The target is a biliverdin-producing heme oxygenase from Fibrella: MIATDIGIMPRLKQETASHHSYTEQLLYTDKLMAATLSLAEYTQLLQVQAVFHSSLEQAIEKQASFFTGFDWQTRQKTGWLLADLQQLNQPRSIPDSTLFANWTGYQLLGALYVAEGSMLGGRFIAKALARTPALLHAPTRFYTGYGDQTGPYWKAFGAYLTTRATNHEDAVVQGAVQAFNSFSKISEAYSA

The starting design is a 63-residue minibinder: DELEDLVRRMREKFEDPESVDDMVRFFEEGVPLDKFFPPSPEEVDLWEEFLRVMDRRERERRQ

Predicted structure:
Amino acid sequence: MIATDIGIMPRLKQETASHHSYTEQLLYTDKLMAATLSLAEYTQLLQVQAVFHSSLEQAIEKQASFFTGFDWQTRQKTGWLLADLQQLNQPRSIPDSTLFANWTGYQLLGALYVAEGSMLGGRFIAKALARTPALLHAPTRFYTGYGDQTGPYWKAFGAYLTTRATNHEDAVVQGAVQAFNSFSKISEAYSA
Amino acid sequence: DELEDLVRRMREKFEDPESVDDMVRFFEEGVPLDKFFPPSPEEVDLWEEFLRVMDRRERERRQ
């Protein structure tokens, strides 16, 4: 049952909770938080992140007029991921992606909820990485993220999303669920 | 003290007060987090203050 007047942000949290939990299992979250992640596992994690974020950012760029009023340029993460991977001797090109190619702007807004919300967890992941012996010298630009701007950016995004999603909440929630599913599919392709 | 007061304020405001205790143990004792739920926009200012306090406490332990 959907609670009346709880707002889009609580609805997103409630309706994606199981997908979020499943995605965490695929991202080595247990090993991350226990500081036992290997360099190979960390590198694979960054590759999964790079596929997801570059694909999403390409789709948003193609629909930039939908995102007028939101400073999505400061939210791009692909460059951070490529720099981290290059430093790990795993340079990667970013091919054109069709992962989000037919998504509506409202579905992409839902995908942005997933991408932006993950930055908050990144603050703990960055601390855990700093404690991980195999990763003492590994680059962590992606998980450093917005640094001390993480909170302000999350608040600004929440306000933007709440306004933009008005009368389109179902599509935004569906997009967020599908974005978690896309992340899981990318993760599973690397787990073989 | 500063941490005790902050934890009390966070527990009063956060939807899941037990998550606050888990975060303290993660930073202070190295206990792995079992799960993470991002703070709401209403909770995030206290969450950022918490991170600043934890970072300062860690720096002070290293000196």
């Amino acid at each position: 049952m959907i609670a009346t007047d709880i707002g889009i942000m609580p609805r997103l949290k409630q309706e994606t909770a199981s997908h979020h939990s499943y995605t965490e299992q695929l991202l080595y979250t247990d090993k991350l938080m226990a500081a036992t992640l290997s360099l190979a596992e960390y590198t694979q994690l960054l590759q999964v992140q790079a596929v997801f974020h570059s694909s999403l950012e390409q789709a948003i760029e193609k629909q930039a007029s939908f995102f007028t009023g939101f400073d999505w340029q400061t939210r791009q993460k692909t460059g951070w991921l490529l720099a981290d991977l290059q430093q790990l001797n795993q340079p990667r090109s970013i091919p054109d992606s069709t992962l989000f190619a037919n998504w509506t702007g409202y579905q992409l807004l839902g995908a942005l909820y997933v991408a932006e919300g993950s930055m908050l967890g990144g603050r703990f992941i960055a601390k855990a990485l700093a404690r991980t012996p195999a990763l003492l010298h590994a680059p962590t630009r992606f998980y450093t993220g917005y640094g001390d701007q993480t909170g302000p950016y999350w608040k600004a995004f929440g306000a933007y999303l709440t306004t933009r999603a008005t009368n389109h909440e179902d599509a935004v929630v569906q997009g967020a669920v599908q974005a978690f599913n896309s992340f899981s599919k990318i993760s599973e392709a690397y787990s073989a | 003290d500063e941490l005790e007061d902050l934890v009390r304020r966070m527990r009063e405001k956060f939807e899941d007060p037990e998550s606050v205790d888990d975060m303290v143990r993660f930073f202070e004792e190295g206990v792995p987090l079992d799960k993470f739920f991002p703070p709401s926009p209403e909770e995030v200012d206290l969450w950022e203050e918490f991170l600043r306090v934890m970072d300062r406490r860690e720096r002070e332990r290293r000196q």

The site is mostly helical. It mixes hydrophobic target residues, including M33, L120, F124 and W154, with the positively charged K13, R123, K127, R131 and K155. Every structure here, and the effect of every swap, comes from computer prediction rather than measurement. Each step makes swaps in the running best binder, initially the starting design.

Q: What does L33K/F37M/D45G do? In the binder's loop, L33 rests on target M33 and F124, and F37 on target K13. In helix 3, D45 forms a salt bridge with target K155.

A: The modelled interaction gets weaker. The methionine reaches target K13 and H20, but the lysine keeps only target F124 and the glycine has no steady partner. Lost hydrophobic contact and lost charge pairing may both contribute.

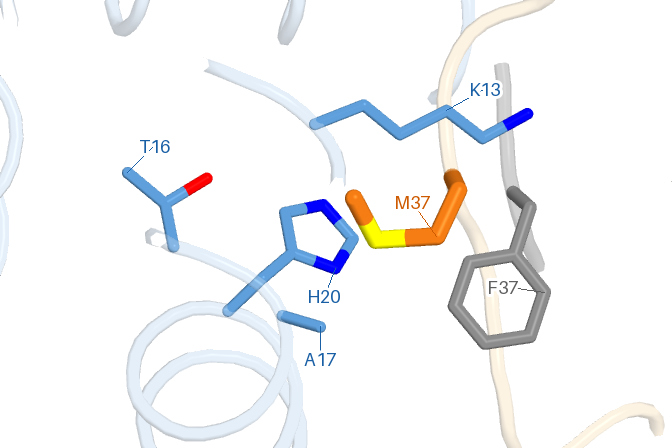
F37M beside target K13 and H20, with the old side chain gray, the new one orange and target residues blue. Here and below, any dashes link polar atoms that lie close in one sampled model; the text counts only contacts that most of the models share.

Q: How does F36S/P39W/D45E fare? The binder's loop residue F36 lies against target L120, G121 and F124. Nearby, P39 touches target L120 and makes a backbone hydrogen bond to target W154, while D45 pairs with target K155.

A: This design is far less likely to bind, by the model. The tryptophan finds target M9, P10, K13 and Y113, but the serine holds nothing steadily and the glutamate only grazes target K155. The new contacts apparently cannot offset the losses.

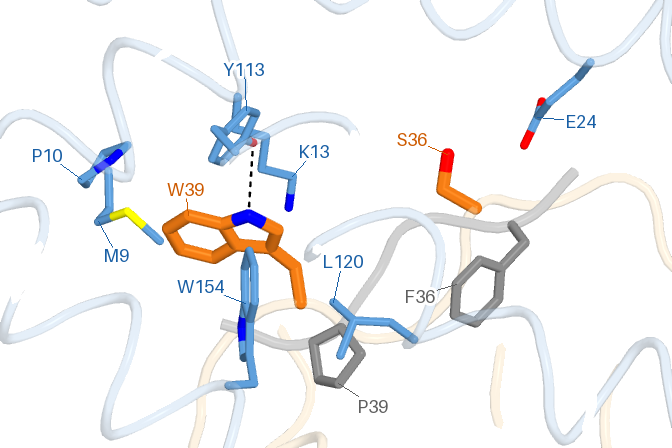
P39W and F36S, with target M9, K13, Y113, L120 and W154.

Q: What about P39F/P41D? Binder P39 sits on target L120, and P41, early in helix 3, meets target M9.

A: The result is a weaker modelled interaction. The backbone bond to target W154 survives and the aspartate leans on target K155, but binder positions 38 and 39 both let go of target L120. Removing two rigid prolines may loosen this stretch.

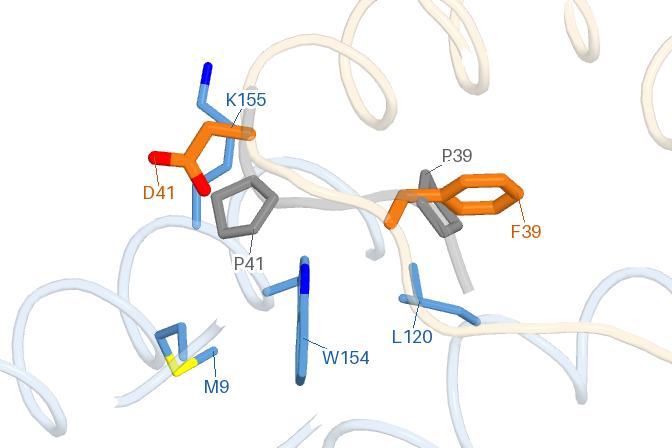
P39F and P41D among target M9, L120, W154 and K155.

Q: What happens with M23Y/F27P in helix 2? Both old residues touch target F124. Binder F27 also contacts target K127 and has a backbone hydrogen bond to target R131.

A: The modelled interaction gets much weaker. The tyrosine still meets target F124, but the proline has no lasting contact, and binder F26 loses target K127, A128 and R131. Proline lacks a backbone NH and probably distorts the helix.

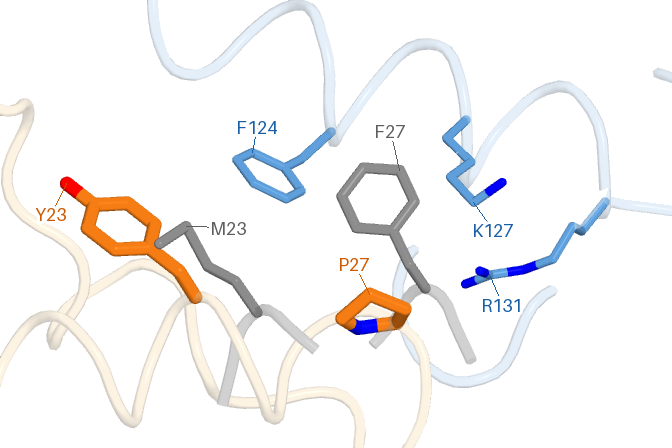
F27P and M23Y near target F124, K127 and R131.

Q: What comes of F26W/L33Y/V44T? Binder F26, in helix 2, touches target M33, F124, K127 and A128, and L33 shares the first two. V44, in helix 3, meets target G151, W154 and K155.

A: By the model, binding becomes far less likely. The tryptophan adds a hydrogen bond to the backbone of target M33, yet the tyrosine loses that residue and the threonine keeps only target G151. Hydroxyl groups may suit these hydrophobic positions poorly. Binder R61 also ends up near target R131, a possible repulsion.

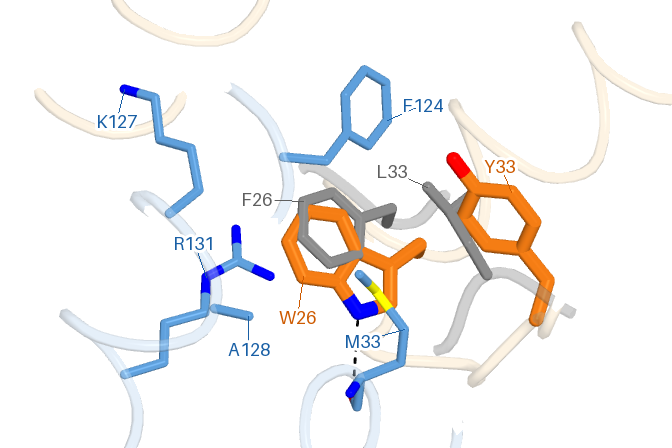
F26W and L33Y with target M33, F124, K127, A128 and R131.

Q: How does P39H/E48K turn out? Binder P39 contacts target L120 and W154. E48, in helix 3, pairs with target R123 and hydrogen-bonds to the backbone of target G151.

A: The modelled interaction weakens sharply, and the binder can no longer be placed reliably. Lysine may be repelled by target R123, but there are no dependable contacts to confirm this.

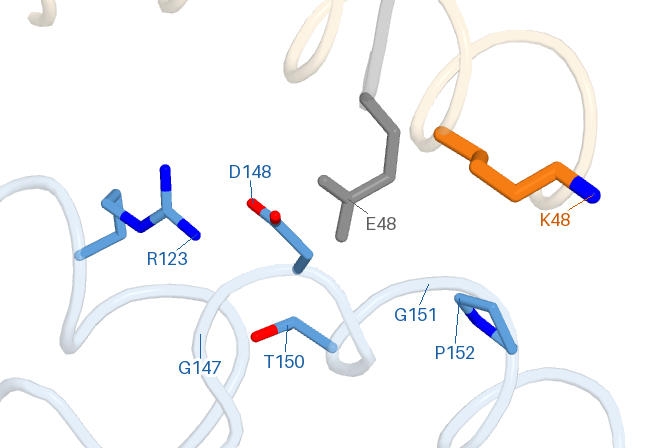
E48K beside target R123, T150 and G151.

Q: And F27L/P39L/D45Q? Binder F27 lies on target F124 and K127, P39 on target L120, and D45 pairs with target K155.

A: This variant is much less likely to bind, by the model. Its position on the target is uncertain, so contacts cannot say whether the missing ring, proline or charge matters most.

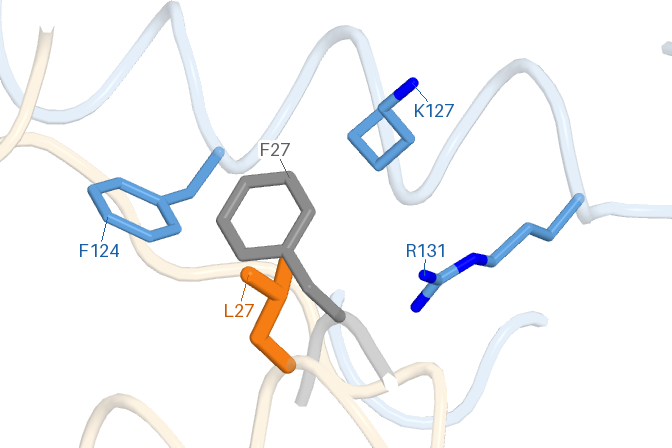
F27L, laid onto the earlier design's pose, with target F124, K127 and R131.

Q: What follows from F26Q/L33M/F36N? All three old residues touch target F124, and the first two also touch target M33.

A: The modelled interaction gets far weaker. The binder shifts, leaving the glutamine without a steady partner and the methionine skimming target E24 and F124. The asparagine makes a backbone hydrogen bond to target K13. Polar amides seem poor substitutes for rings on this greasy surface.

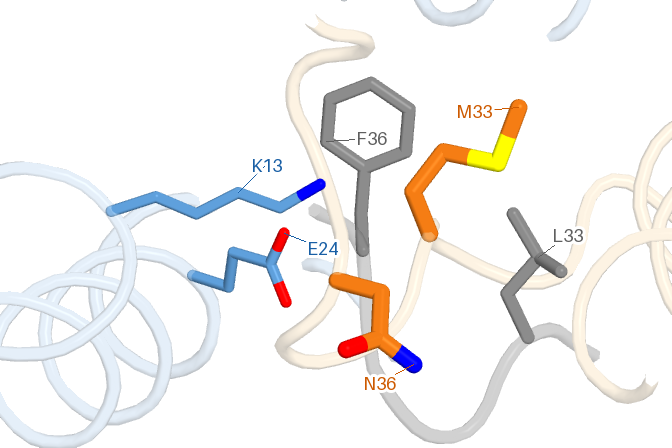
F36N and L33M near target K13 and E24, with the old binder laid onto the new pose.

Q: What does P38R/S40F do to the starting design? In the binder's loop, P38 rests on target L120, while S40 just brushes target W154.

A: The modelled interaction gets stronger, and both swaps enter the running best. The arginine hydrogen-bonds to target Y113 and lies along target G117, L120 and W154. The phenylalanine covers target M9, P10 and K13. Larger side chains probably fill unused space here, though their separate contributions are unknown.

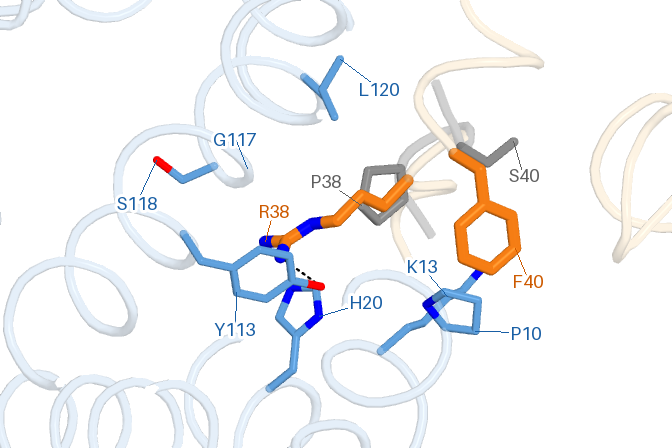
P38R and S40F among target P10, K13, Y113, G117 and L120.

Q: How about F27V/E58D? Binder F27 sits against target F124 and K127, and E58, in helix 3, forms a salt bridge with that same lysine.

A: Binding is far less likely, by the model. The valine hardly reaches target R131, the aspartate has no stable contact, and binder R38 loses its bond to target Y113. Both replacements may simply be too short.

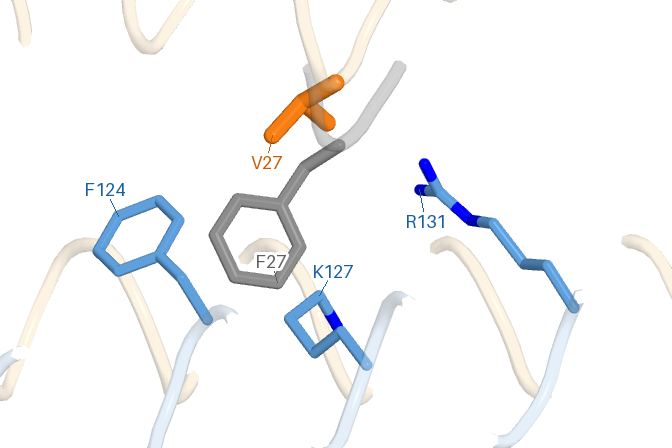
F27V with target F124, K127 and R131.

Q: What is the effect of G30D/F36L? The binder's loop residue G30 grazes target R131. In the running best, F36 now touches target E24, T29, M33, G121, F124 and I125.

A: A much weaker modelled interaction results. The binder moves, the leucine retains only target F124, and the aspartate finds no steady partner. Leucine may be too small to stand in for the ring, although this step does not isolate it.

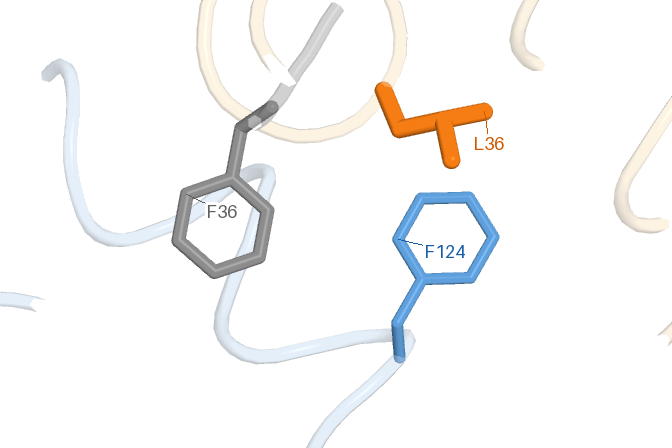
F36L beside target F124, with the old binder laid onto the new pose.

Q: What happens with G30D/F37Y/E48M? Binder G30 lightly touches target R131, F37 now has no consistent contact, and E48 engages target R123 and G151.

A: The design is more likely to bind, by the model, and all three swaps join the running best. The aspartate forms salt bridges with target K127 and R131, the methionine settles on target T150 and G151, and the tyrosine only brushes target K13. These gains plausibly outweigh losing the glutamate's salt bridge and the backbone bonds to target R131. Since G30D appears here too, F36L looks the likelier cause of the previous drop.

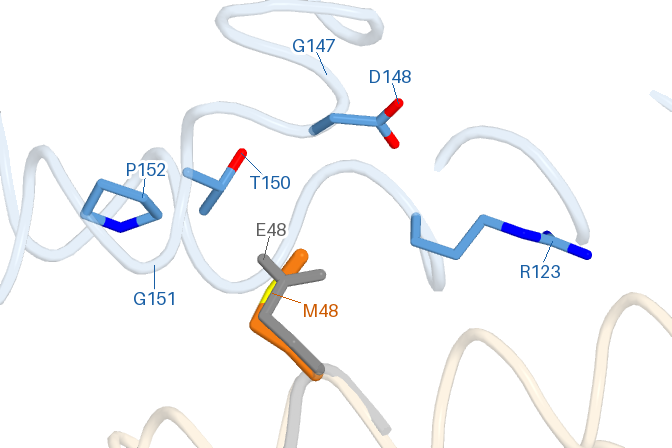
E48M beside target R123, T150 and G151.

Q: Where does E15K/K35W/F40Q lead? All three sit in binder loops: E15 pairs with target K13, K35 skims target E24, and F40 covers target M9, P10 and K13.

A: The modelled interaction becomes much weaker. The new lysine loses the salt bridge, the glutamine keeps only target P10, and the tryptophan still scarcely meets target E24. Reversing a charge and removing a ring probably both loosen the hold around target K13.

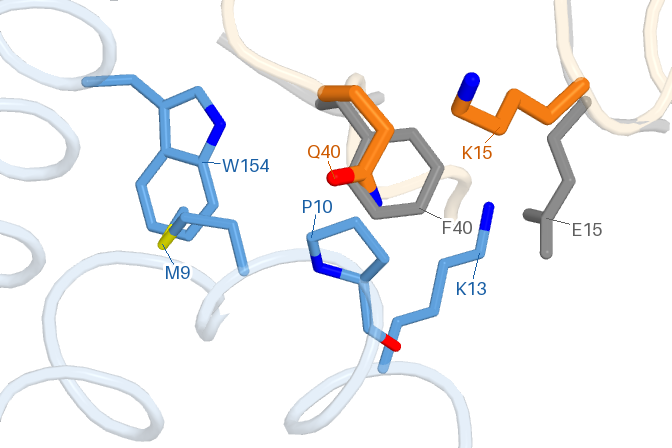
F40Q and E15K with target M9, P10, K13 and W154.

Q: How does L33H/F36Q fare? Binder L33 touches target M33 and F124, as does F36, which also reaches target E24, T29 and I125.

A: By the model, this design is far less likely to bind. Both new side chains make only glancing contacts, suggesting that polar groups fit this patch poorly.

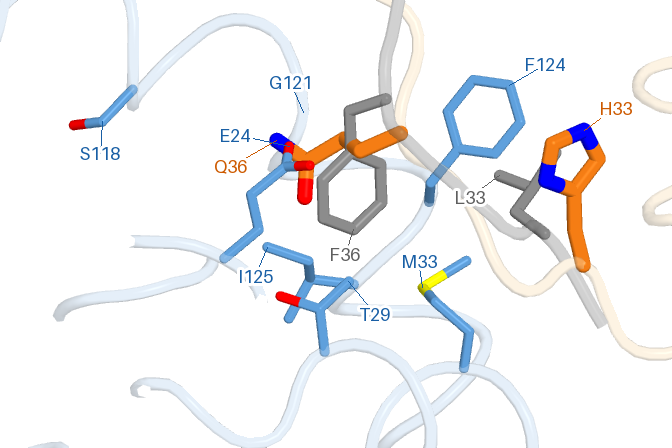
F36Q and L33H among target E24, M33, G121, F124 and I125.

Q: What about L33W/F36H? The same leucine and phenylalanine are replaced, both resting on target M33 and F124.

A: The modelled interaction gets far weaker. The tryptophan holds only target F124, and the histidine trades broad packing for a hydrogen bond to target E24. Being aromatic is apparently not enough, and shape and hydrophobicity likely matter too.

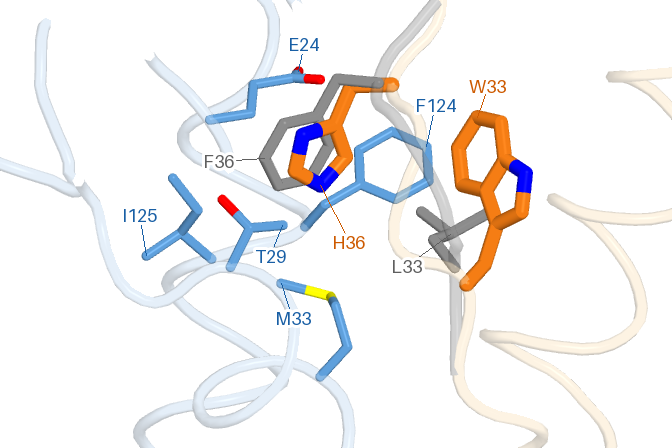
F36H and L33W with target E24, T29, M33, F124 and I125.

The overall best carries G30D/F37Y/P38R/S40F/E48M and is predicted to be far more likely to bind than the start: DELEDLVRRMREKFEDPESVDDMVRFFEEDVPLDKFYRPFPEEVDLWMEFLRVMDRRERERRQ

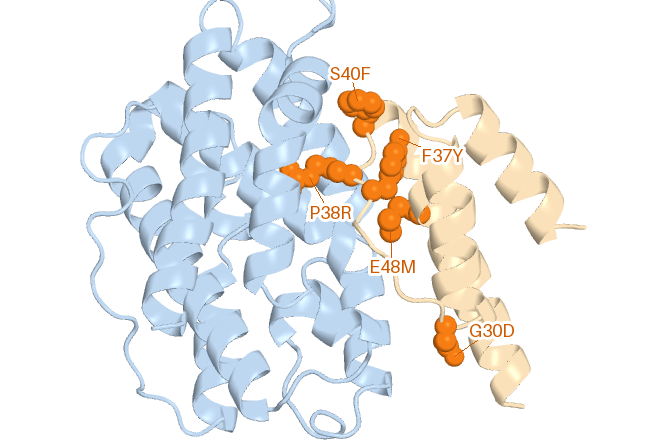
The whole final complex, with the target pale blue, the binder pale orange and side chains that differ from the start as orange spheres.

The predictions favor a hydrophobic cluster around target M33 and F124, built from binder M23, F26, F27, L33 and F36, with W47 and L51 alongside. In the loop, they favor a long hydrogen-bonding side chain at binder position 38 reaching target Y113, proline at 39, and a ring at 40 over target M9, P10 and K13. Nonpolar V44 and M48 suit the surface around target G151. Binder acids meet the target's positive charges: E15 with K13, D30 with K127 and R131, D45 with K155, D55 with R123, and E58 with R123 and K127.

Because the swaps come in groups, advice on any single position is an inference. Still, the predictions argue against smaller or polar residues in the hydrophobic cluster, proline at binder position 27, replacing binder P39, and lysines facing the target's own positive charges.